User: The target is a UrcA family protein from Asticcacaulis: MSRRLALSALLAFLTPMSAHADTAFNDAVLRYEINMKNVEVQVTGAATQAQLGQDAAACAALKEAIKSYDYALGSLDMAEKAPANPADKPRPTKEQFETARQDIRDKKAMFAPIVEESCNRAKVK
The starting design is a 70-residue minibinder: MTFKEAYQKIKKKAKKADLKTYEDVKNFVEKEGKKLGVDSKDVLVLIILIIAVLLFGNDEDAEEIVKLNE

In silico complex, binder last:
């Protein structure tokens, strides 16, 4: 029995019914957050698949994590370009946007060798 | 020793070691894994898990994966 599965289902029921942001800026920030979270999900999934000997699935999951970082970068661009709206959550400064972009680039650089190694294992079988 | 025991020991040390790059983590996990007799096939799994802990701070998901290997 997994408490993690029950907790995840409970959290889904507890999340607000409003699924989408009310402004272009808020929507872009939400997309950024979803993509950053998806990286964590994909990396964790890759570790699971590698532990189970499913190297092709681990490789695929790591590639999806890299794509999610790219989507997050796109979301930051959309957030920065979004017109100002009184309903916007607090907007980051230009410096804060660049820090977030650099953080993503640094993390991508850390994961790139892992993707290469994992996908090479999938070829050797 | 079990994969879970090795992971926990390596994680504890990794949090104290100022590991900043992929090579830092890889070298650390390989060295510590060798000391603990970890099968070379599991080293990549440990590298992924340790990087996830260090970058995301999410011990819960990593612990769930380790638990599945019990």
């Amino acid at each position: 029995m997994s408490r993690r599965l029950a907790l995840s289902a409970l959290l889904a029921f507890l999340t607000p019914m409003s699924a989408h942001a009310d402004t272009a800026f808020n929507d872009a920030v939400l997309r950024y957050e979803i993509n950053m979270k998806n990286v964590e999900v994909q990396v964790t999934g890759a570790a699971t698949q590698a532990q189970l000997g499913q190297d092709a699935a681990a490789c695929a999951a790591l590639k999806e994590a890299i794509k999610s970082y790219d989507y997050a970068l796109g979301s930051l661009d959309m957030a920065e370009k979004a017109p100002a709206n009184p309903a916007d959550k607090p907007r980051p400064t230009k410096e804060q946007f660049e820090t977030a972009r650099q953080d993503i680039r640094d993390k991508k650089a850390m994961f790139a060798p892992i993707v290469e190694e994992s996908c090479n294992r999938a070829k050797v079988k | 020793m079990t994969f879970k025991e090795a992971y926990q020991k390596i994680k504890k040390k990794a949090k104290k070691a100022d590991l900043k790059t992929y090579e830092d983590v890889k070298n650390f996990v390989e060295k510590e894994g060798k000391k603990l007799g970890v099968d070379s096939k599991d080293v990549l799994v440990l590298i992924i898990l340790i990087i996830a802990v260090l970058l995301f701070g999410n011990d819960e998901d990593a612990e769930e994966i380790v638990k599945l290997n019990e």
Where do they meet?

Reply: The binder's third helix lies against a helical surface of the target. That surface has a hydrophobic patch, including Val43, Ala47, Met110, Phe111 and Ile114, alongside polar residues such as Glu40, Gln51 and Arg121. All the structures and binding outcomes here come from computation rather than measurement. Each variant is made from the baseline, the best design so far, and compared with it.

User: Binder Ile51, in helix 3, rests against target Met110, Phe111 and Ile114. I51K: good idea or bad idea for binding?

Reply: Bad idea; predicted binding drops sharply. The variant has no reliable placement on the target, probably because burying a charged lysine among hydrophobic side chains is costly.

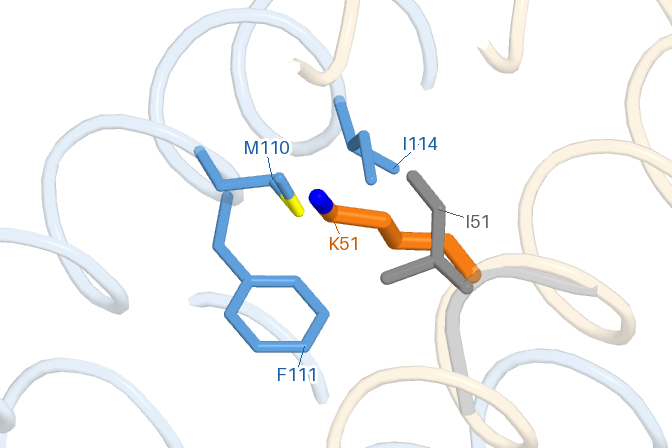
I51K laid onto the earlier pose, with the old side chain gray, the new one orange, and target Met110, Phe111 and Ile114 blue. Here and below, any dashes link polar atoms that lie close in one sampled model; the description keeps to bonds found in a majority of the models.

User: Binder Ile48, a turn earlier, contacts target Ala47 and Ile114. Is I48W affinity-enhancing, affinity-reducing or affinity-neutral?

Reply: Strongly affinity-reducing, by prediction. No convincing bound arrangement emerges. Tryptophan is hydrophobic too, but its double ring is likely too bulky where the helices meet.

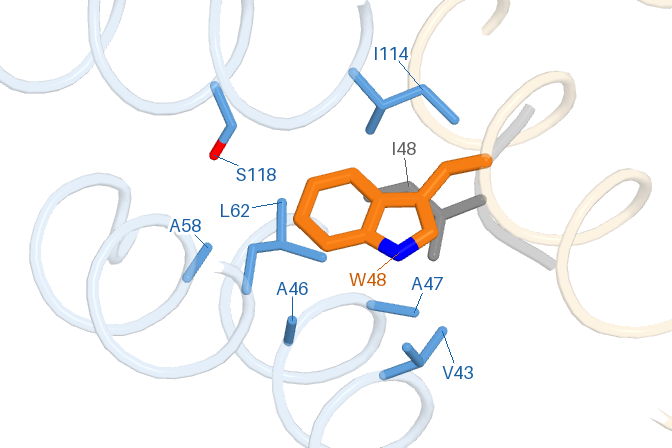
I48W among target residues including Val43, Ala47, Ile114 and Ser118.

User: Binder Ser40, in helix 3, grazes target Arg121. Tag S40K as better, worse or tie.

Reply: A predicted tie. The lysine finds no lasting partner on the target, suggesting that serine's slight contact contributes little. The baseline keeps serine.

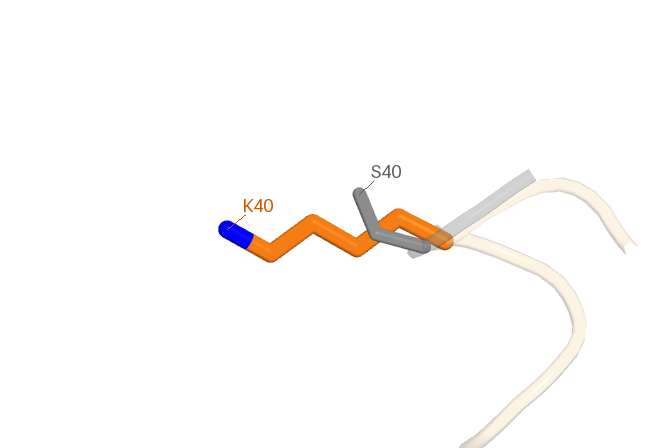
S40K, with no target residue close enough to draw.

User: In helix 3, binder Leu49 touches target Ala47, and binder Ile51 meets target Met110, Phe111 and Ile114. Binder Glu60, in helix 4, has no stable contact. Should L49V, I51W and E60P go into affinity maturation together?

Reply: No; they are predicted to undermine binding severely, and the complex becomes uncertain. Tryptophan may crowd the patch, valine shortens a contacting side chain, and proline may disturb its helix. Their effects can't be separated.

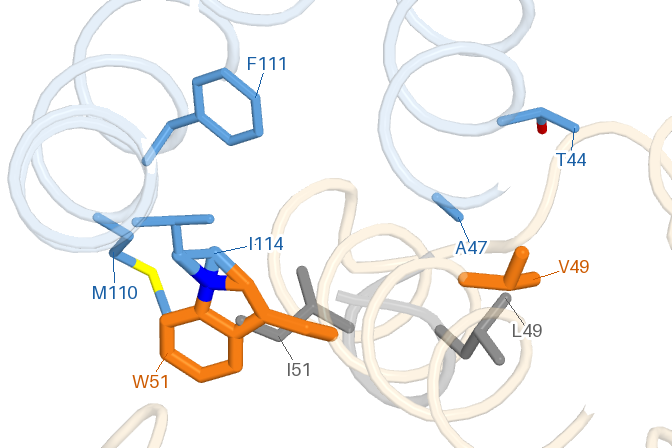
I51W and L49V beside target Thr44, Ala47, Met110, Phe111 and Ile114.

User: Before I put E60R on the order sheet, does reversing the charge at that noncontacting binder position hurt binding?

Reply: No, it's predicted to be essentially neutral. Arginine doesn't engage the target consistently either, which may be why both charges are tolerated.

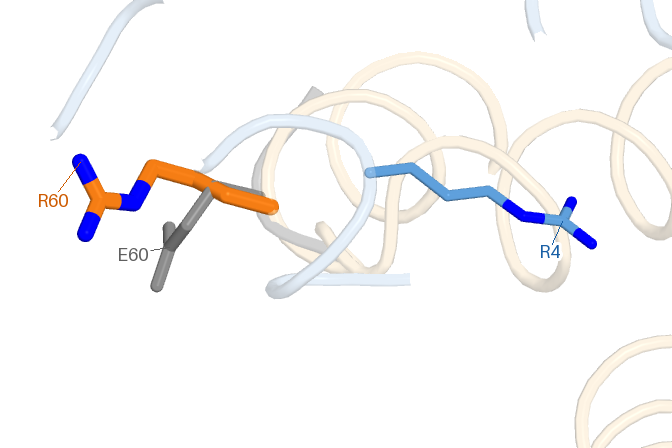
E60R shown with target Arg4.

User: Binder Glu64, also in helix 4, has no regular target partner. E64D: good idea or bad?

Reply: Neither, really. Modelled binding holds steady. Aspartate keeps the charge on a shorter side chain and likewise stays off the target.

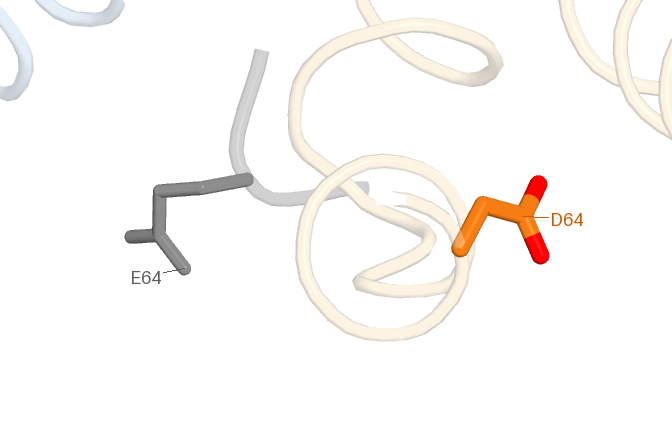
E64D, with the old binder laid onto the new pose.

User: Binder Tyr22, in helix 2, covers target Met110, Pro113 and Ile114. In helix 3, binder Val45 meets target Ala50 and Gln51, and binder Ile48 meets target Ala47 and Ile114. Categorise the combination Y22D, V45N and I48Y.

Reply: Affinity-reducing in the prediction, with no dependable pose to read contacts from. Two packing residues become small and polar while the third grows bulkier, and any of these changes could be responsible.

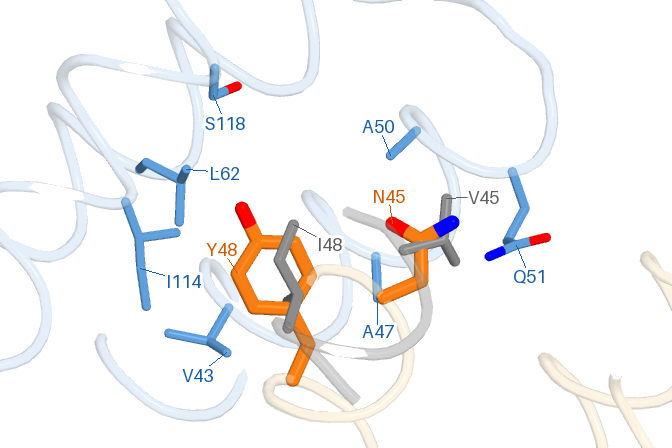
I48Y and V45N with target residues including Ala47, Ala50, Gln51 and Ile114.

User: Binder Lys20 sits in a loop and brushes target Met110. Is K20A better, worse or a tie?

Reply: A tie, as computed. Alanine makes the same faint contact, so lysine's length and charge seem dispensable. The starting design is still the baseline.

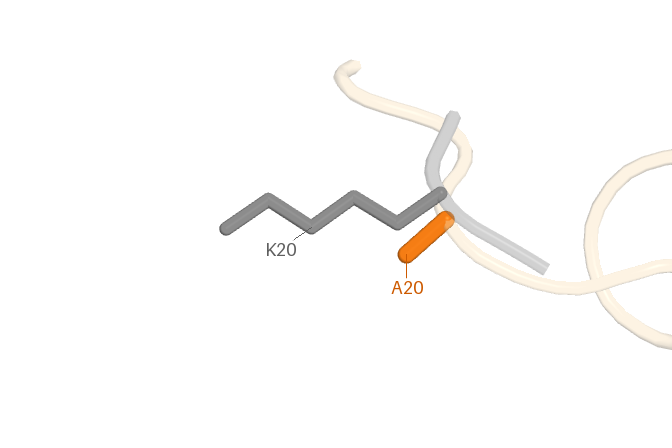
K20A, with no target residue within drawing range.

User: Binder Lys11, in helix 1, makes no sustained contact with the target. Should K11V go into the maturation round?

Reply: Yes; it seems to boost predicted binding, and K11V joins the baseline. Valine makes no sustained contact either, so the contacts don't explain the gain. An effect on the binder's own packing is possible.

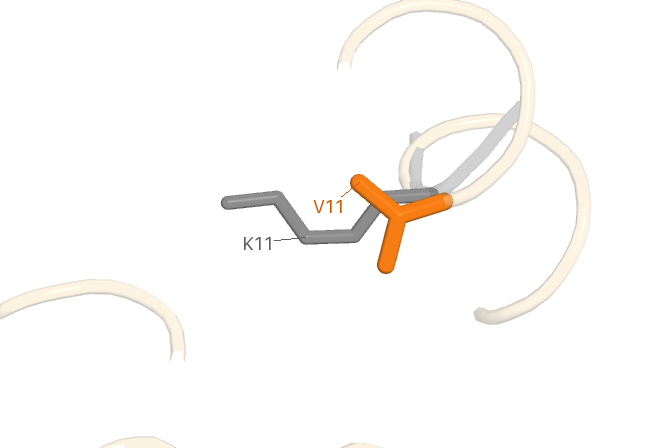
K11V, with no target residue near enough to show.

User: Binder Leu44, in helix 3, lies against target Glu117, Ser118 and Arg121. Before I order L44P, does it hurt?

Reply: Yes, predicted binding suffers badly. Proline retains only the contact with target Arg121, and binder Lys41 loses its backbone hydrogen bond to that arginine. Proline has less reach than leucine and lacks the amide hydrogen a helix uses, so it probably both removes packing and distorts the backbone.

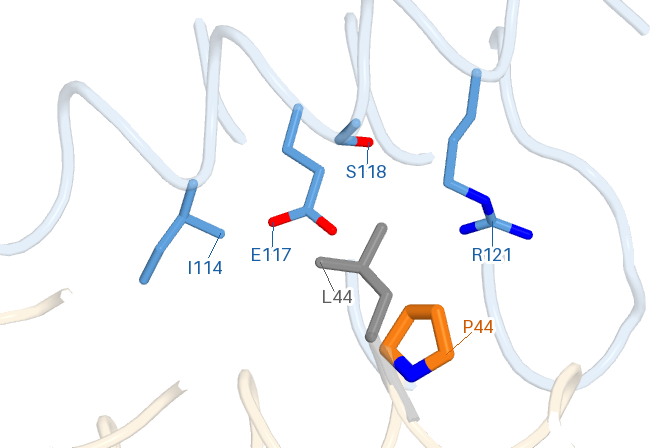
L44P facing target Ile114, Glu117, Ser118 and Arg121.

User: Binder Phe56, in helix 3, nestles among target Val39, Glu40, Val43 and Phe111. F56Y: good idea or bad?

Reply: Bad idea; computed binding falls steeply. Tyrosine still touches target Glu40 and gains a hydrogen bond to target Tyr69, but loses all three hydrophobic partners. Accommodating the hydroxyl likely shifts the ring, and the new bond doesn't appear to repay the lost packing.

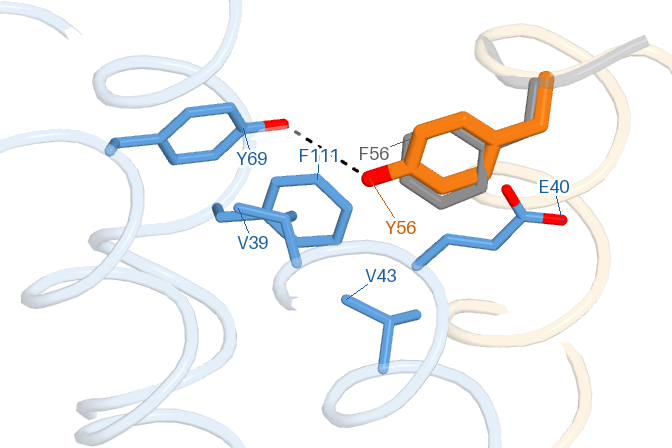
F56Y with target Val39, Glu40, Val43, Tyr69 and Phe111.

User: Binder Leu68, in the loop after helix 4, has no persistent target contact. How would you categorise L68I?

Reply: Affinity-reducing, as modelled. Isoleucine just reaches target Thr48, which hardly explains a loss. Its branching next to the backbone may suit this loop less well.

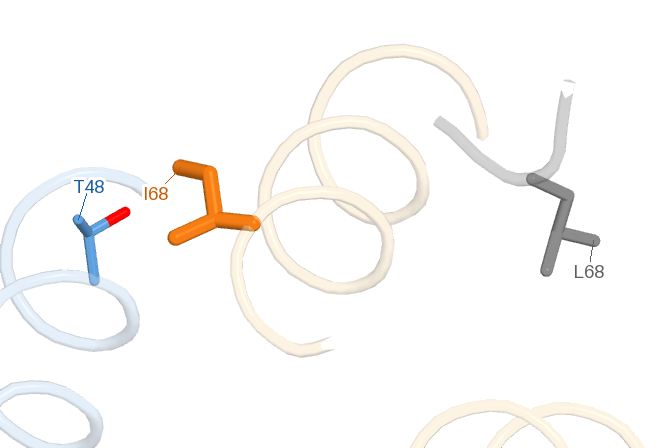
L68I near target Thr48, with the old binder laid onto the new pose.

User: Binder Val66, in helix 4, also lacks a steady target partner. Tag V66A: better, worse or tie.

Reply: Better, by a large predicted margin, so the baseline now carries K11V and V66A. Alanine only skims target Gln51, too little to account for the gain. Being smaller and more helix-friendly than valine, it may help this end of the binder settle.

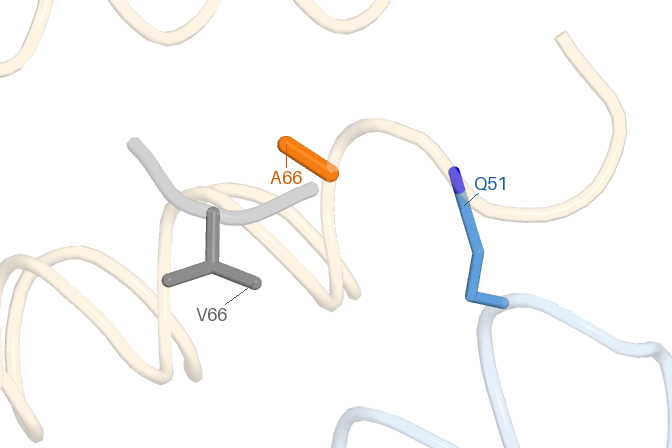
V66A near target Gln51, with the old binder laid onto the new pose.

User: Back in helix 3, binder Val45 sits against target Ala50 and Gln51. Should V45D go into maturation?

Reply: No; it is expected to undermine binding greatly. The binder can't be placed with confidence. Aspartate would probably have to shed water against a spot that offers little to offset its charge.

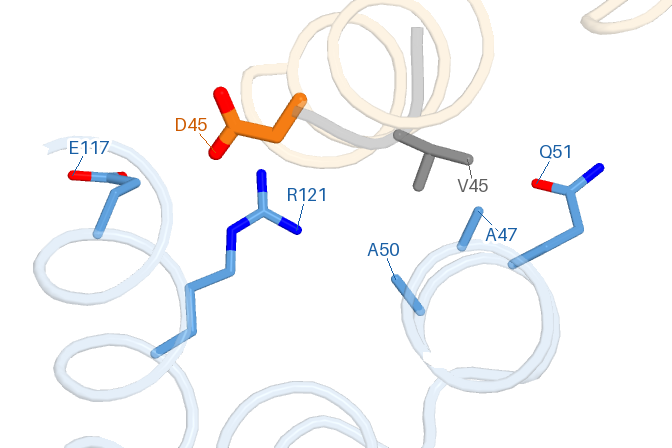
V45D laid onto the earlier pose, with target Ala47, Ala50, Gln51, Glu117 and Arg121.

User: Binder Phe3, in helix 1, leans on target Gln51. Before F3T goes on the order sheet, does it hurt binding?

Reply: Yes, modelled binding suffers heavily. Threonine doesn't keep the contact, and two hydrogen bonds disappear: binder Lys41 to target Arg121, and binder Asn58 to target Thr44. Binder Ser40 and Asp61 take over those respective partners, and binder Ile47 meets target Ile114. This reshuffling suggests the ring helps set how the whole binder sits.

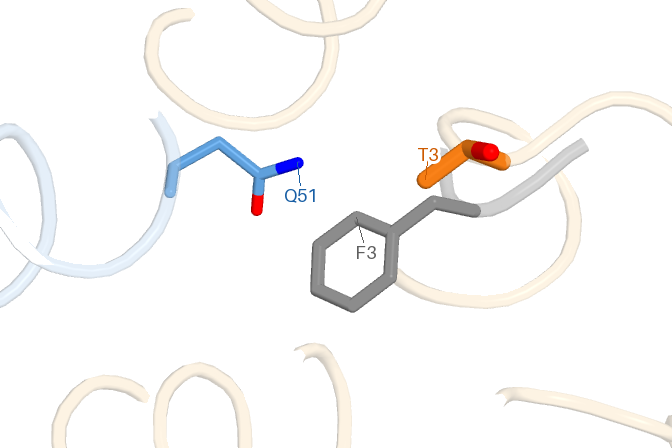
F3T beside target Gln51.

User: Binder Glu23, in helix 2, doesn't reliably touch the target. E23K: good idea or bad?

Reply: Neither; predicted binding stays about level. Lysine also finds no target partner, so the charge here probably matters little. The baseline keeps glutamate.

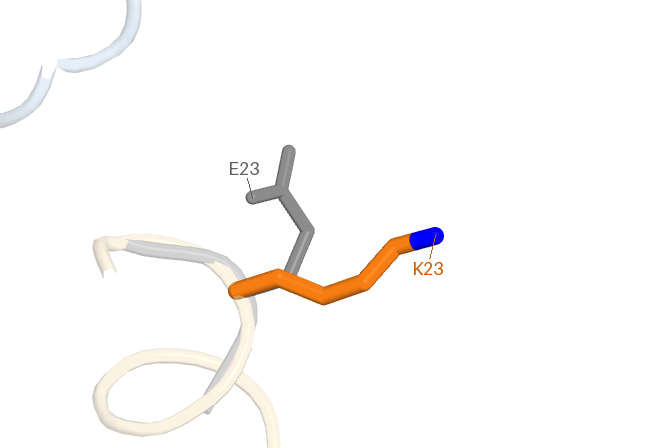
E23K, with no target residue close enough to appear.

User: In helix 3, binder Ile51 contacts target Met110, Phe111 and Ile114, while binder Ala52 scarcely reaches target Val43. In helix 4, binder Ile65 contacts target Thr44 and Ala47. Categorise I51L, A52I and I65V together.

Reply: Affinity-enhancing, by prediction, and all three enter the baseline. Binder Leu51 rests on target Phe111, binder Ile52 on target Val43 and Thr44, and binder Val65 on target Ala47.

Elsewhere, binder Ile47 gains contact with target Ile114, while binder Leu49 leaves target Ala47. Binder Asn58 switches its hydrogen bond from target Thr44 to target Glu40, and binder Asp61 no longer sits close to that glutamate's like charge. The larger residue at binder position 52 may fill spare room as its neighbours adjust, but no single change can take the credit.

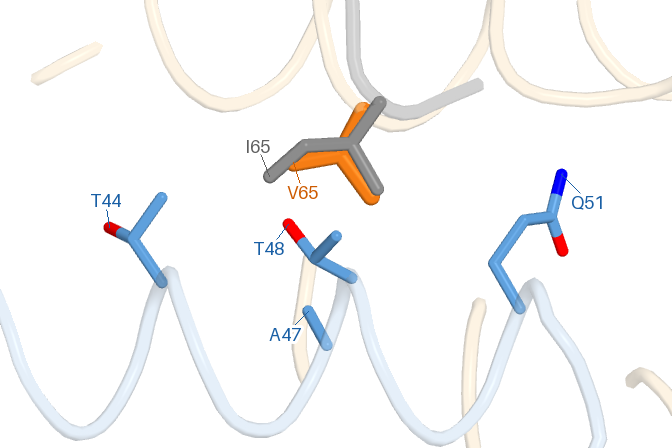
I65V with target Thr44, Ala47, Thr48 and Gln51.

User: Which design comes out best overall?

Reply: The one carrying K11V, I51L, A52I, I65V and V66A. It is predicted to bind far better than the starting design, and its interface is modelled with confidence. Its sequence is: MTFKEAYQKIVKKAKKADLKTYEDVKNFVEKEGKKLGVDSKDVLVLIILILIVLLFGNDEDAEEVAKLNE

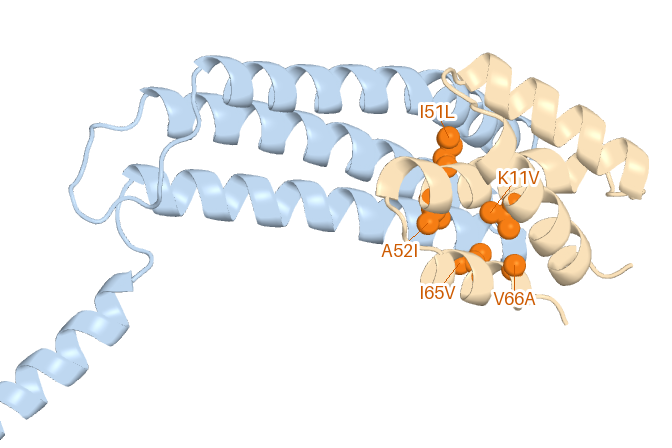
The whole final complex, with the target pale blue, the binder pale orange, and side chains that differ from the start as orange spheres.

User: So what does this target want from a binder?

Reply: The predictions favor a helix of closely fitted hydrophobic side chains. At one end, binder Leu44 and Val45 cover the target around Ser118 and Ala50. In the middle, binder Ile47, Ile48, Leu51, Ile52 and Leu55 supply medium-sized aliphatic groups for target Val43, Ala47, Met110, Phe111 and Ile114. At the far end, binder Phe56 offers target Val43 and Phe111 an aromatic ring, preferably without a hydroxyl.

The binder's aromatic Phe3 and Tyr22, along with its Val65, extend that surface. Hydrogen bonds secure the edges: binder Asn58 to target Glu40, and the backbones of binder Lys41 and Leu68 to target Arg121 and Gln51 respectively. Outside the main contacts, the predictions prefer valine at binder position 11, alanine at 66 and leucine over isoleucine at 68, while the changes tried at 20, 23, 40, 60 and 64 make little difference.

They argue against lysine at binder position 51, aspartate at 45, tryptophan at 48, proline at 44, tyrosine at 56 and threonine at 3. More broadly, they favor keeping the contact helix intact, keeping charge and excess bulk off its packing face, and preserving hydrophobic contacts even when a new hydrogen bond is on offer.